Interviewer: The target is VapC ribonuclease aq_1901 from Aquifex aeolicus: MKLLDTTVLLDFLSGEEEKVETIEQFFEELSQKGEKLFVPEEVIIELVYFLEHGYKWEREDIYEVVETILNDELFNVELKPFIREAIKLYSKRQGTFLDCLKSVKAKKMGIKEVVSFGRRFKKLGFKTVNPYEES

The starting nanobody, numbered sequentially along the chain, is: QVQLVQSGGGLVQAGGSLRLSCAASVRLSRLFVMGWYRQAPGKQRELVADITFLDNTKYADSGKGRFTISRDNAKNTVYLQMNRLKPEDTAVYYCHAKTFENPGRRAWGQGTQVTVSS

This is the structural model for those sequences.
Amino acid sequence: MKLLDTTVLLDFLSGEEEKVETIEQFFEELSQKGEKLFVPEEVIIELVYFLEHGYKWEREDIYEVVETILNDELFNVELKPFIREAIKLYSKRQGTFLDCLKSVKAKKMGIKEVVSFGRRFKKLGFKTVNPYEES
Amino acid sequence: QVQLVQSGGGLVQAGGSLRLSCAASVRLSRLFVMGWYRQAPGKQRELVADITFLDNTKYADSGKGRFTISRDNAKNTVYLQMNRLKPEDTAVYYCHAKTFENPGRRAWGQGTQVTVSS
């Protein structure tokens, strides 16, 4: 199993034709051997960020590309169930992808309160605890 | 600008089969999703099937189990195999695609008529 870096994944998705063909052939060779690529959650976080801010994709399209990656047997994505739920919340505009992912992880642990200065997590179902407010 | 050229379609008796084809002007790896919509007279255009750049497929309930979408990267072509056709499948079928460069601007094929007689 090999680690997949964000830059190679971005070139596969949107690179020049020659680069895309080279990467496709490499991925096909791995698939034929039954070898997988490890995709850390950081790579998914970076991918969502670049698609949204670099390429200006709409969230619905980002959701579809991430879901496609999650469903392919070539990619062993870290924390796949959490990422799948987080990208769905993100597509429904419940928060940034990173905040949605934090929310999913915290909810899995039964956490209902967030220490934060803002209201970003209200849509995600958390009670905000501001440390500068008097109790 | 991605161009999509459709072929296939025509008249078939109920229970018959047709295969629709859609050739893209670019490599299929440049298209993160490609697929088919259909529009019957007086109805809104509706999804039939989609296939992604990694062969993930999605089917509308109306065709699930009867329709199969596939792609041939060497020919830059996507196929819709339609089996056990019903009169209710009568519609104009439109190929569509989205690119990684501009996913908000969907490309459409010219449309092809499928008519299923009872």
């Amino acid at each position: 199993m090999k680690l997949l870096d964000t830059t190679v994944l971005l070139d596969f998705l949107s690179g020049e034709e020659e680069k895309v063909e080279t990467i496709e052939q490499f991925f096909e060779e791995l698939s034929q051997k039954g070898e997988k690529l490890f995709v850390p959650e950081e790579v998914i976080i970076e991918l969502v960020y670049f698609l949204e801010h670099g390429y200006k994709w709409e969230r619905e399209d980002i959701y579809e590309v991430v879901e496609t990656i999650l469903n392919d047997e070539l990619f062993n994505v870290e924390l796949k169930p959490f990422i799948r739920e987080a990208i769905k919340l993100y597509s429904k505009r419940q928060g940034t992808f990173l905040d949605c992912l934090k929310s999913v992880k915290a909810k899995k642990m039964g956490i209902k309160e967030v220490v934060s200065f803002g209201r970003r997590f209200k849509k995600l179902g958390f009670k905000t605890v501001n440390p500068y407010e008097e109790s | 600008q991605v161009q999509l050229v459709q072929s296939g379609g025509g008249l078939v008796q109920a229970g018959g089969s047709l295969r629709l084809s859609c050739a893209a002007s670019v490599r299929l790896s440049r298209l993160f999703v490609m697929g088919w919509y259909r529009q019957a007279p007086g109805k809104q255009r509706e999804l039939v099937a989609d296939i992604t750049f990694l062969d993930n497929t999605k089917y509308a309930d109306s065709g699930k189990g009867r329709f199969t979408i596939s792609r041939d990267n060497a020919k830059n072509t996507v196929y819709l195999q339609m089996n056990r056709l019903k009169p209710e499948d009568t519609a104009v079928y439109y190929c569509h695609a989205k690119t990684f460069e501009n996913p908000g601007r969907r490309a459409w094929g010219q449309g092809t008529q499928v008519t299923v007689s009872s």

Designer: All structures and effects here are computed, and none has been confirmed by experiment.

Interviewer: What does F32L do in the binder's CDR1?

Designer: Predicted binding is improved, making this the current lead. The starting design has no reliable placement on the target, whereas L32 rests against the target's helical residues D61 and V65. The smaller side chain may settle there more easily.

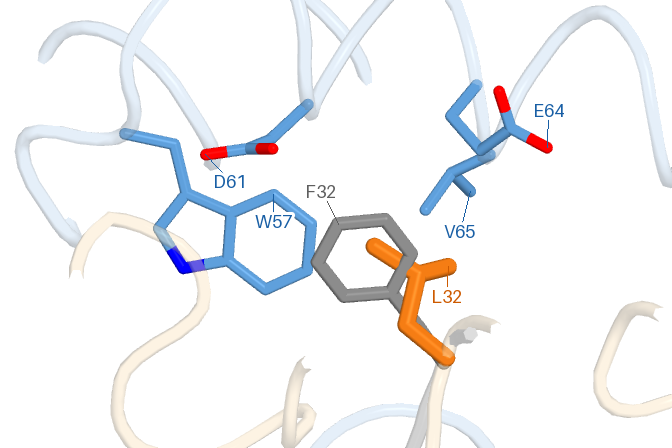
F32L near target D61 and V65, with the old side chain gray, the new one orange and target residues blue. Throughout, dashed lines are the polar contacts of just the one model drawn; a bond that most other predictions lack is treated as absent in the text.

Interviewer: What about N56R in CDR2?

Designer: Predicted binding is much weaker. N56 touches target T68 and hydrogen bonds to N71. With the longer, charged arginine, this design has no dependable pose.

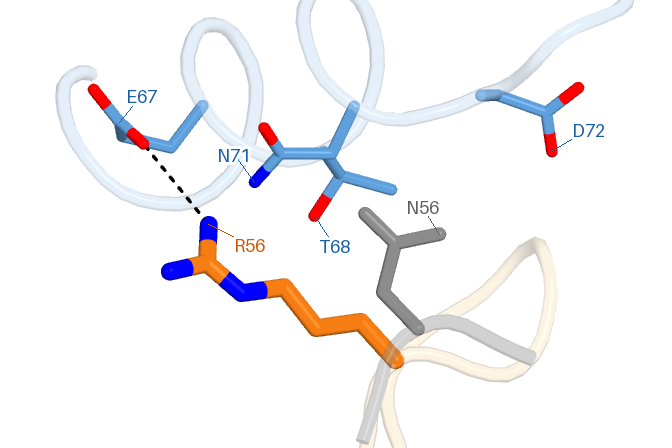
N56R beside target E67, T68, N71 and D72.

Interviewer: And N56D?

Designer: It is predicted to weaken binding greatly, again leaving the placement uncertain. Aspartate cannot donate a hydrogen bond as asparagine can, and its charge may be unwelcome near target E67 and D72.

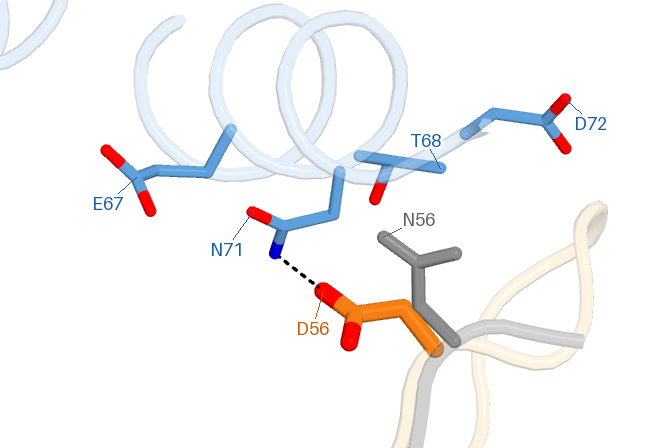
N56D beside target E67, T68, N71 and D72.

Interviewer: How do S29N in CDR1 and K98S and P103V in CDR3 fare together?

Designer: Predicted binding is sharply reduced, and no clear pose emerges. In the current lead, S29 hydrogen bonds to target E24, K98 forms a salt bridge with D61, and P103 lies against W57 and D61. Losing the charge pair could matter, but the edits cannot be separated.

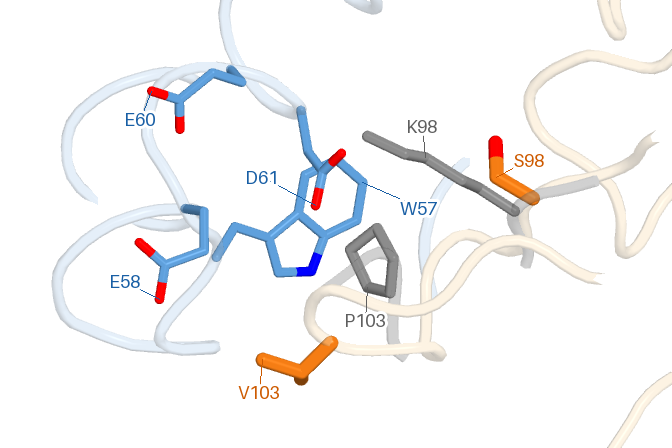
P103V and K98S near target W57 and D61.

Interviewer: What happens with L54Y in CDR2, plus F100Y and G104Q in CDR3?

Designer: Predicted binding is far weaker, with no trustworthy placement. L54 had nestled against target F12, T68 and D72, F100 had met L13 and W57, and G104 had grazed D61. Each replacement adds bulk and polarity, which these surfaces may not accommodate.

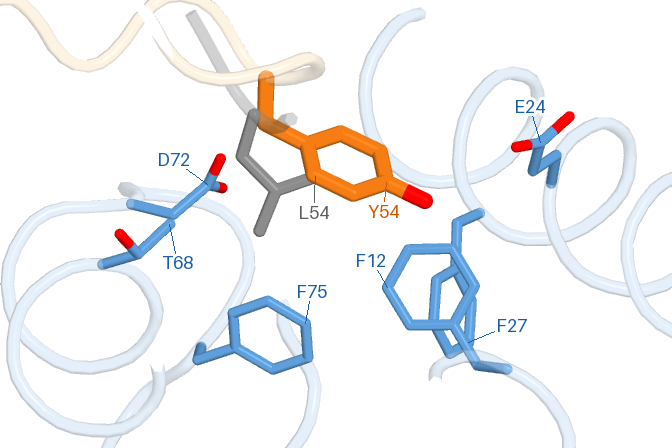
L54Y, overlaid on the earlier design's pose, near target F12, T68 and D72.

Interviewer: And F53L in CDR2?

Designer: This edit is predicted to weaken binding greatly. F53 covers target F12, L13 and T68, and with leucine the pose becomes uncertain. That largely nonpolar helical patch seems to need the broad aromatic ring.

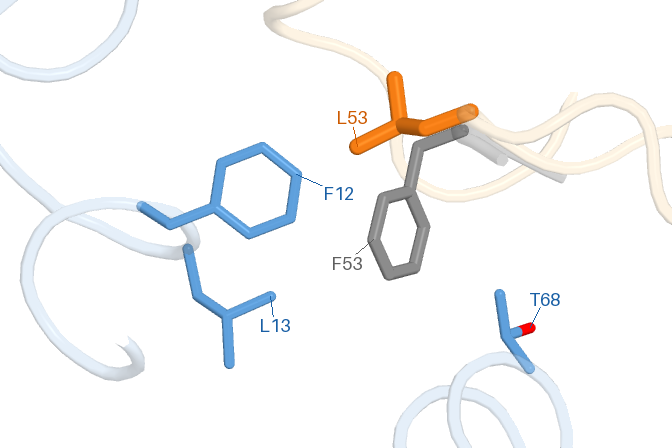
F53L, overlaid on the earlier design's pose, near target F12, L13 and T68.

Interviewer: How about T52F in CDR2 with F100L and E101L?

Designer: Predicted binding is stronger, and all three enter the current lead. F52 meets target E64 and T68, as threonine did. L100 keeps L13 but gives up W57, L101 brushes S14 where glutamate had no lasting contact, and binder R27 loses its salt bridge to target E21. Removing a negative charge near this acidic surface may help, though no edit is tested alone.

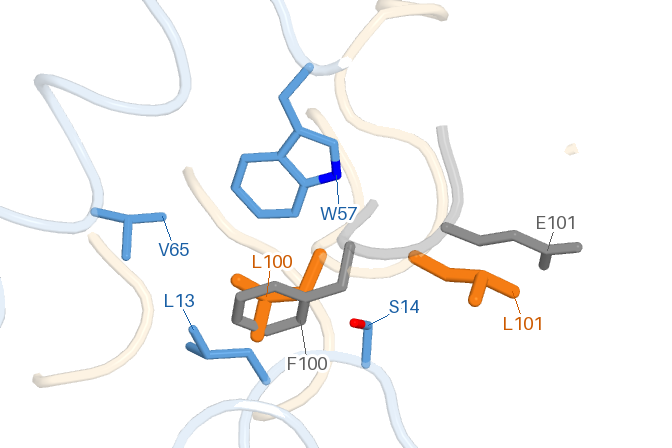
F100L and E101L near target L13, S14 and W57.

Interviewer: What does N56R do on this background?

Designer: Predicted binding is greatly improved, so the current lead takes it. Where N56 touched only target N71, R56 forms a salt bridge with E64, hydrogen bonds to T68 and lies along E67 and N71, although binder F52 slips off T68. The same edit fared badly before, so arginine's fit apparently depends on its surroundings, perhaps on nearby F52.

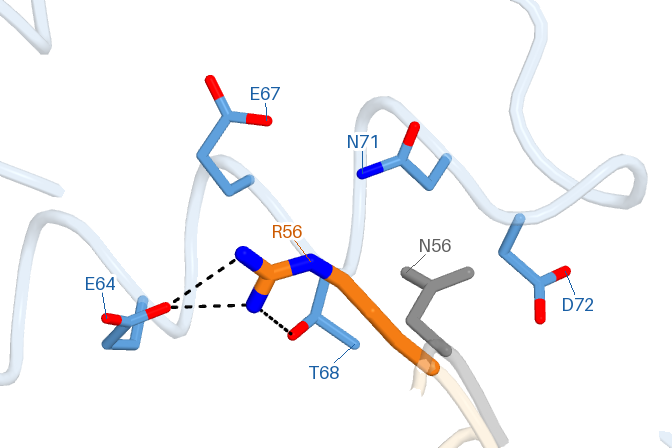
N56R with target E64, E67, T68 and N71.

Interviewer: And G104D?

Designer: Predicted binding is reduced. Glycine skims target D61, but aspartate finds no stable partner, and binder L32 loses target V65. Repulsion from D61 may nudge the loop.

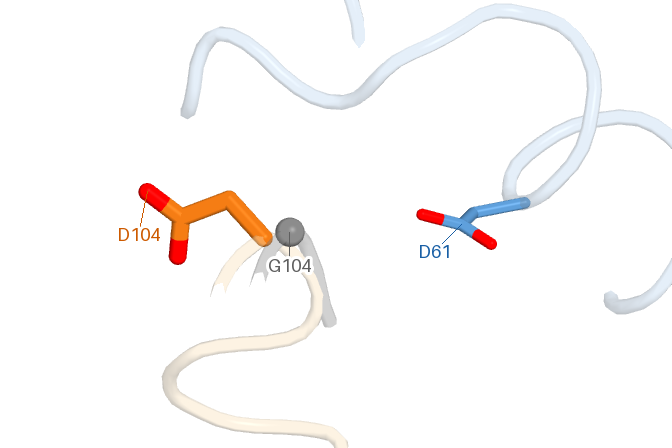
G104D near target D61.

Interviewer: What comes of R30L in CDR1, together with F53L and L100V?

Designer: Predicted binding is much weaker. R30 had hydrogen bonded to the backbone of target F12 and L13 and paired with E24, while L30 simply touches G15 and E17. L53 only skims the patch F53 covered, though V100 keeps L13. Binder R27 and S29 also lose their bonds to E24. F53L is a suspect, given its earlier result.

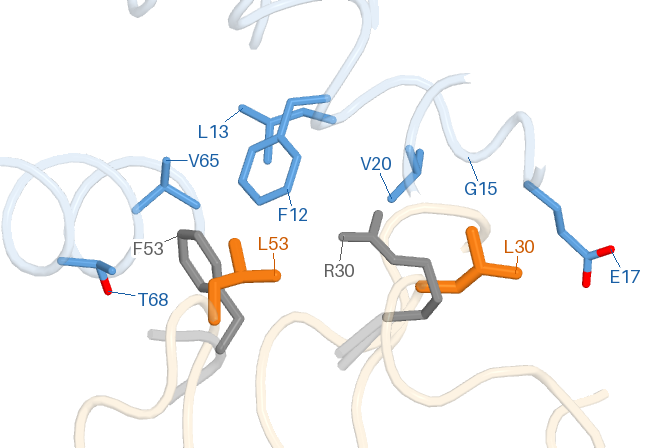
R30L and F53L near target F12, L13, G15, E17 and T68.

Interviewer: What about L32I, L100Y and P103D?

Designer: Together they are predicted to weaken binding greatly. I32 trades target D61 and V65 for W57, and D103 loses proline's contacts with W57 and D61. Y100 leaves L13 and hydrogen bonds to D61 and the E58 backbone. Meanwhile, binder R27 and S29 let go of target E24, suggesting that the new bonds come with a less favorable seating.

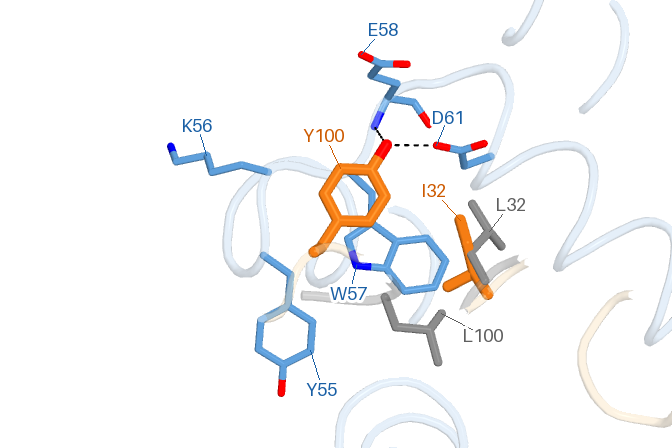
L100Y and L32I near target W57, E58 and D61, with the old binder overlaid on the new pose.

Interviewer: And R30Y alone?

Designer: Predicted binding is essentially unchanged, and the current lead keeps R30. Tyrosine gives up the backbone bonds and the salt bridge to target E24, but retains V20, reaches E17 and hydrogen bonds to E21. These contacts may offset the losses, including some elsewhere in the interface.

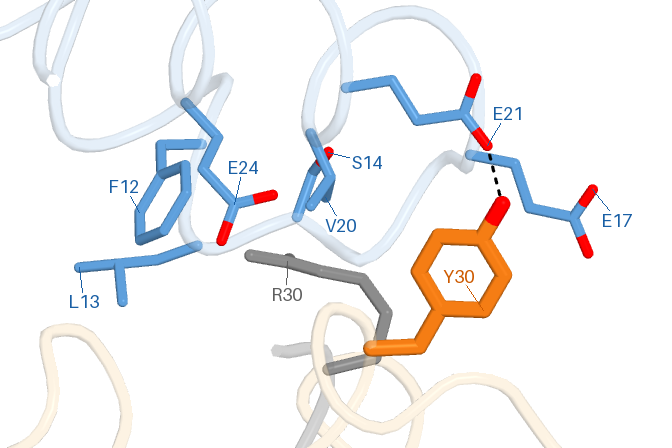
R30Y among target E17, V20, E21 and E24.

Interviewer: Does R105N in CDR3 make a difference?

Designer: It leaves predicted binding about the same and is not carried forward. Neither side chain makes lasting contact with the target.

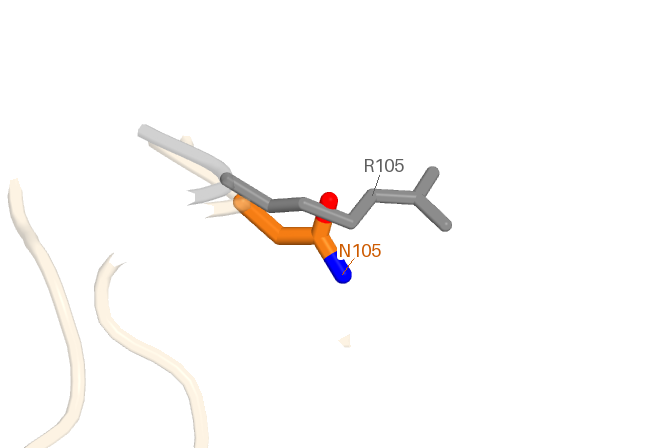
R105N, with no target residue close enough to be drawn.

Interviewer: How do S29N, L32F and P103G fare?

Designer: Predicted binding is weaker. N29 keeps the hydrogen bond to target E24 and adds V20, while F32 adds W57 to D61 and V65. However, G103 only grazes Y55 and W57, binder R27 loses its salt bridge, and R30 loses its backbone bonds. Flexible glycine might loosen CDR3, but the blame cannot be assigned.

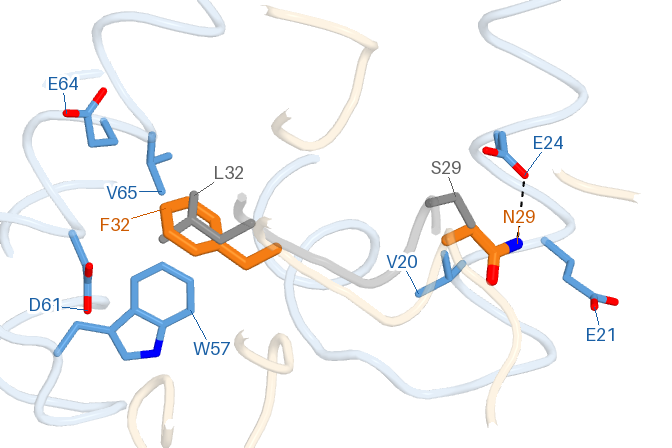
L32F and S29N near target V20, E24, W57, D61 and V65.

Interviewer: What about F53I?

Designer: Predicted binding is sharply reduced. Of target F12, L13, V65 and T68, isoleucine keeps only F12, and binder L32, L54 and R56 shed contacts too. As with leucine, being hydrophobic seems insufficient without the ring's size and shape.

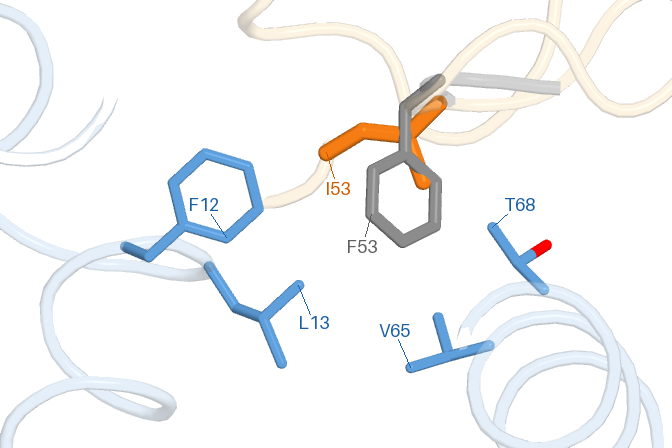
F53I with target F12, L13, V65 and T68.

Interviewer: And R56H?

Designer: It is predicted to weaken binding. Histidine still touches target T68 and N71 and hydrogen bonds to the D72 backbone, but loses the E64 salt bridge and the hydrogen bond to T68. Shorter and mostly neutral, it probably cannot replace arginine's reach and charge.

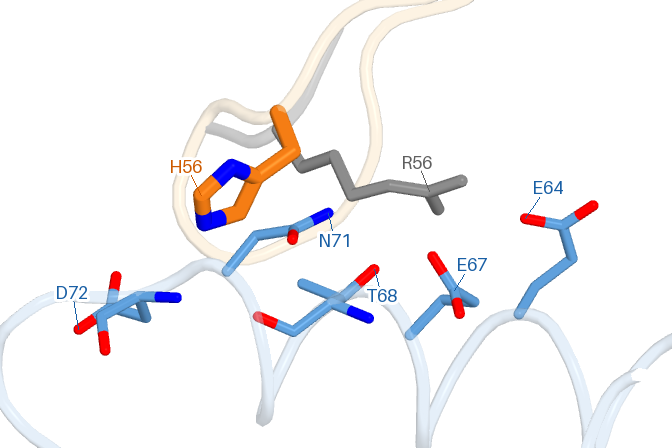
R56H with target E64, T68, N71 and D72.

Interviewer: What does F52Q do?

Designer: Predicted binding is far weaker, and the pose is no longer reliable. F52 had leaned against target E64. That modest contact hardly explains the drop, so the ring may also support neighboring binder residues such as R56.

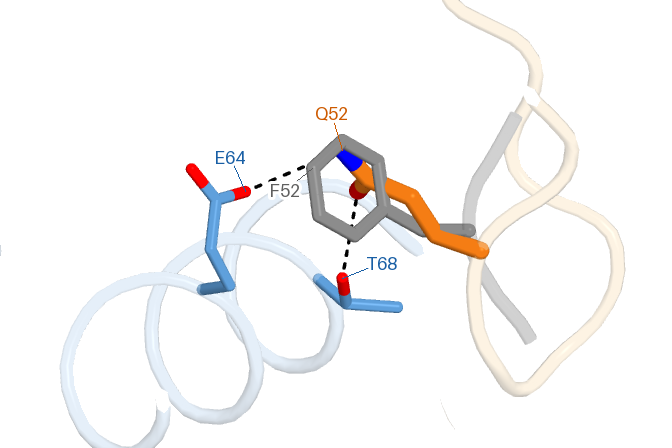
F52Q near target E64 and T68.

Interviewer: And D55G in CDR2 with N102D and G104S in CDR3?

Designer: Predicted binding is improved, and the current lead takes all three. None of the new residues holds a steady target contact, and of the old ones only G104 grazed D61. The contacts do not explain the gain, which might come from loop shape.

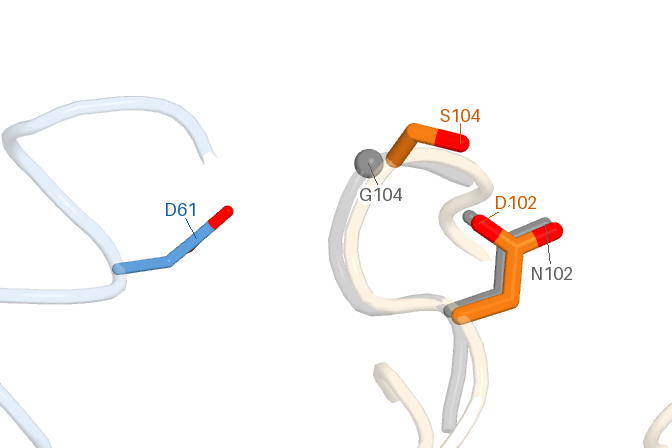
G104S and N102D near target D61.

Interviewer: Which design is best overall?

Designer: That one, carrying F32L, T52F, D55G, N56R, F100L, E101L, N102D and G104S. Its predicted binding is much stronger than the start's, with a confidently modelled interface.

Its sequence is: QVQLVQSGGGLVQAGGSLRLSCAASVRLSRLLVMGWYRQAPGKQRELVADIFFLGRTKYADSGKGRFTISRDNAKNTVYLQMNRLKPEDTAVYYCHAKTLLDPSRRAWGQGTQVTVSS

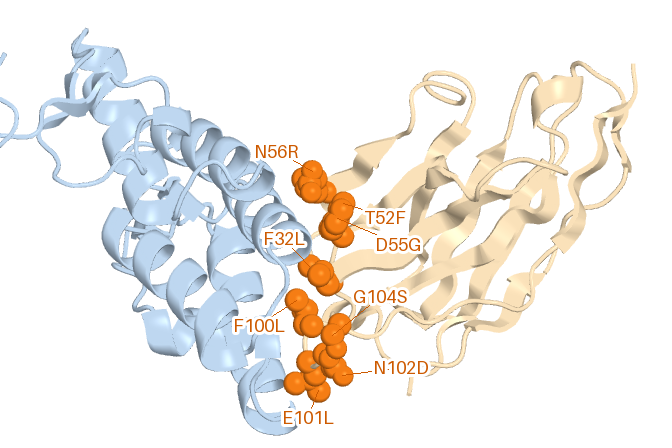
The whole final complex, with the target pale blue, the binder pale orange and side chains that differ from the start as orange spheres.

Interviewer: So what does this target want from a binder?

Designer: The predictions favor a hydrophobic center ringed by positive charges and hydrogen bond donors. Binder F53 covers target F12, L13, V65 and T68, flanked by aromatic F52 and by leucines at 32, 54 and 100, while P103 meets target W57 and D61. Around them, binder R56 and K58 pair with target E64, K98 pairs with D61, and R27, S29 and R30 engage E24. Position 30 also tolerates tyrosine, and arginine at 56 is favored only once the surrounding edits are present.

The predictions argue against aliphatic replacements for F53, glutamine at 52, histidine at 56, and aspartate at 56 or 104, close to the target's acidic residues. They also suggest caution with combined edits that gain new contacts while loosening CDR1's hold on target E24.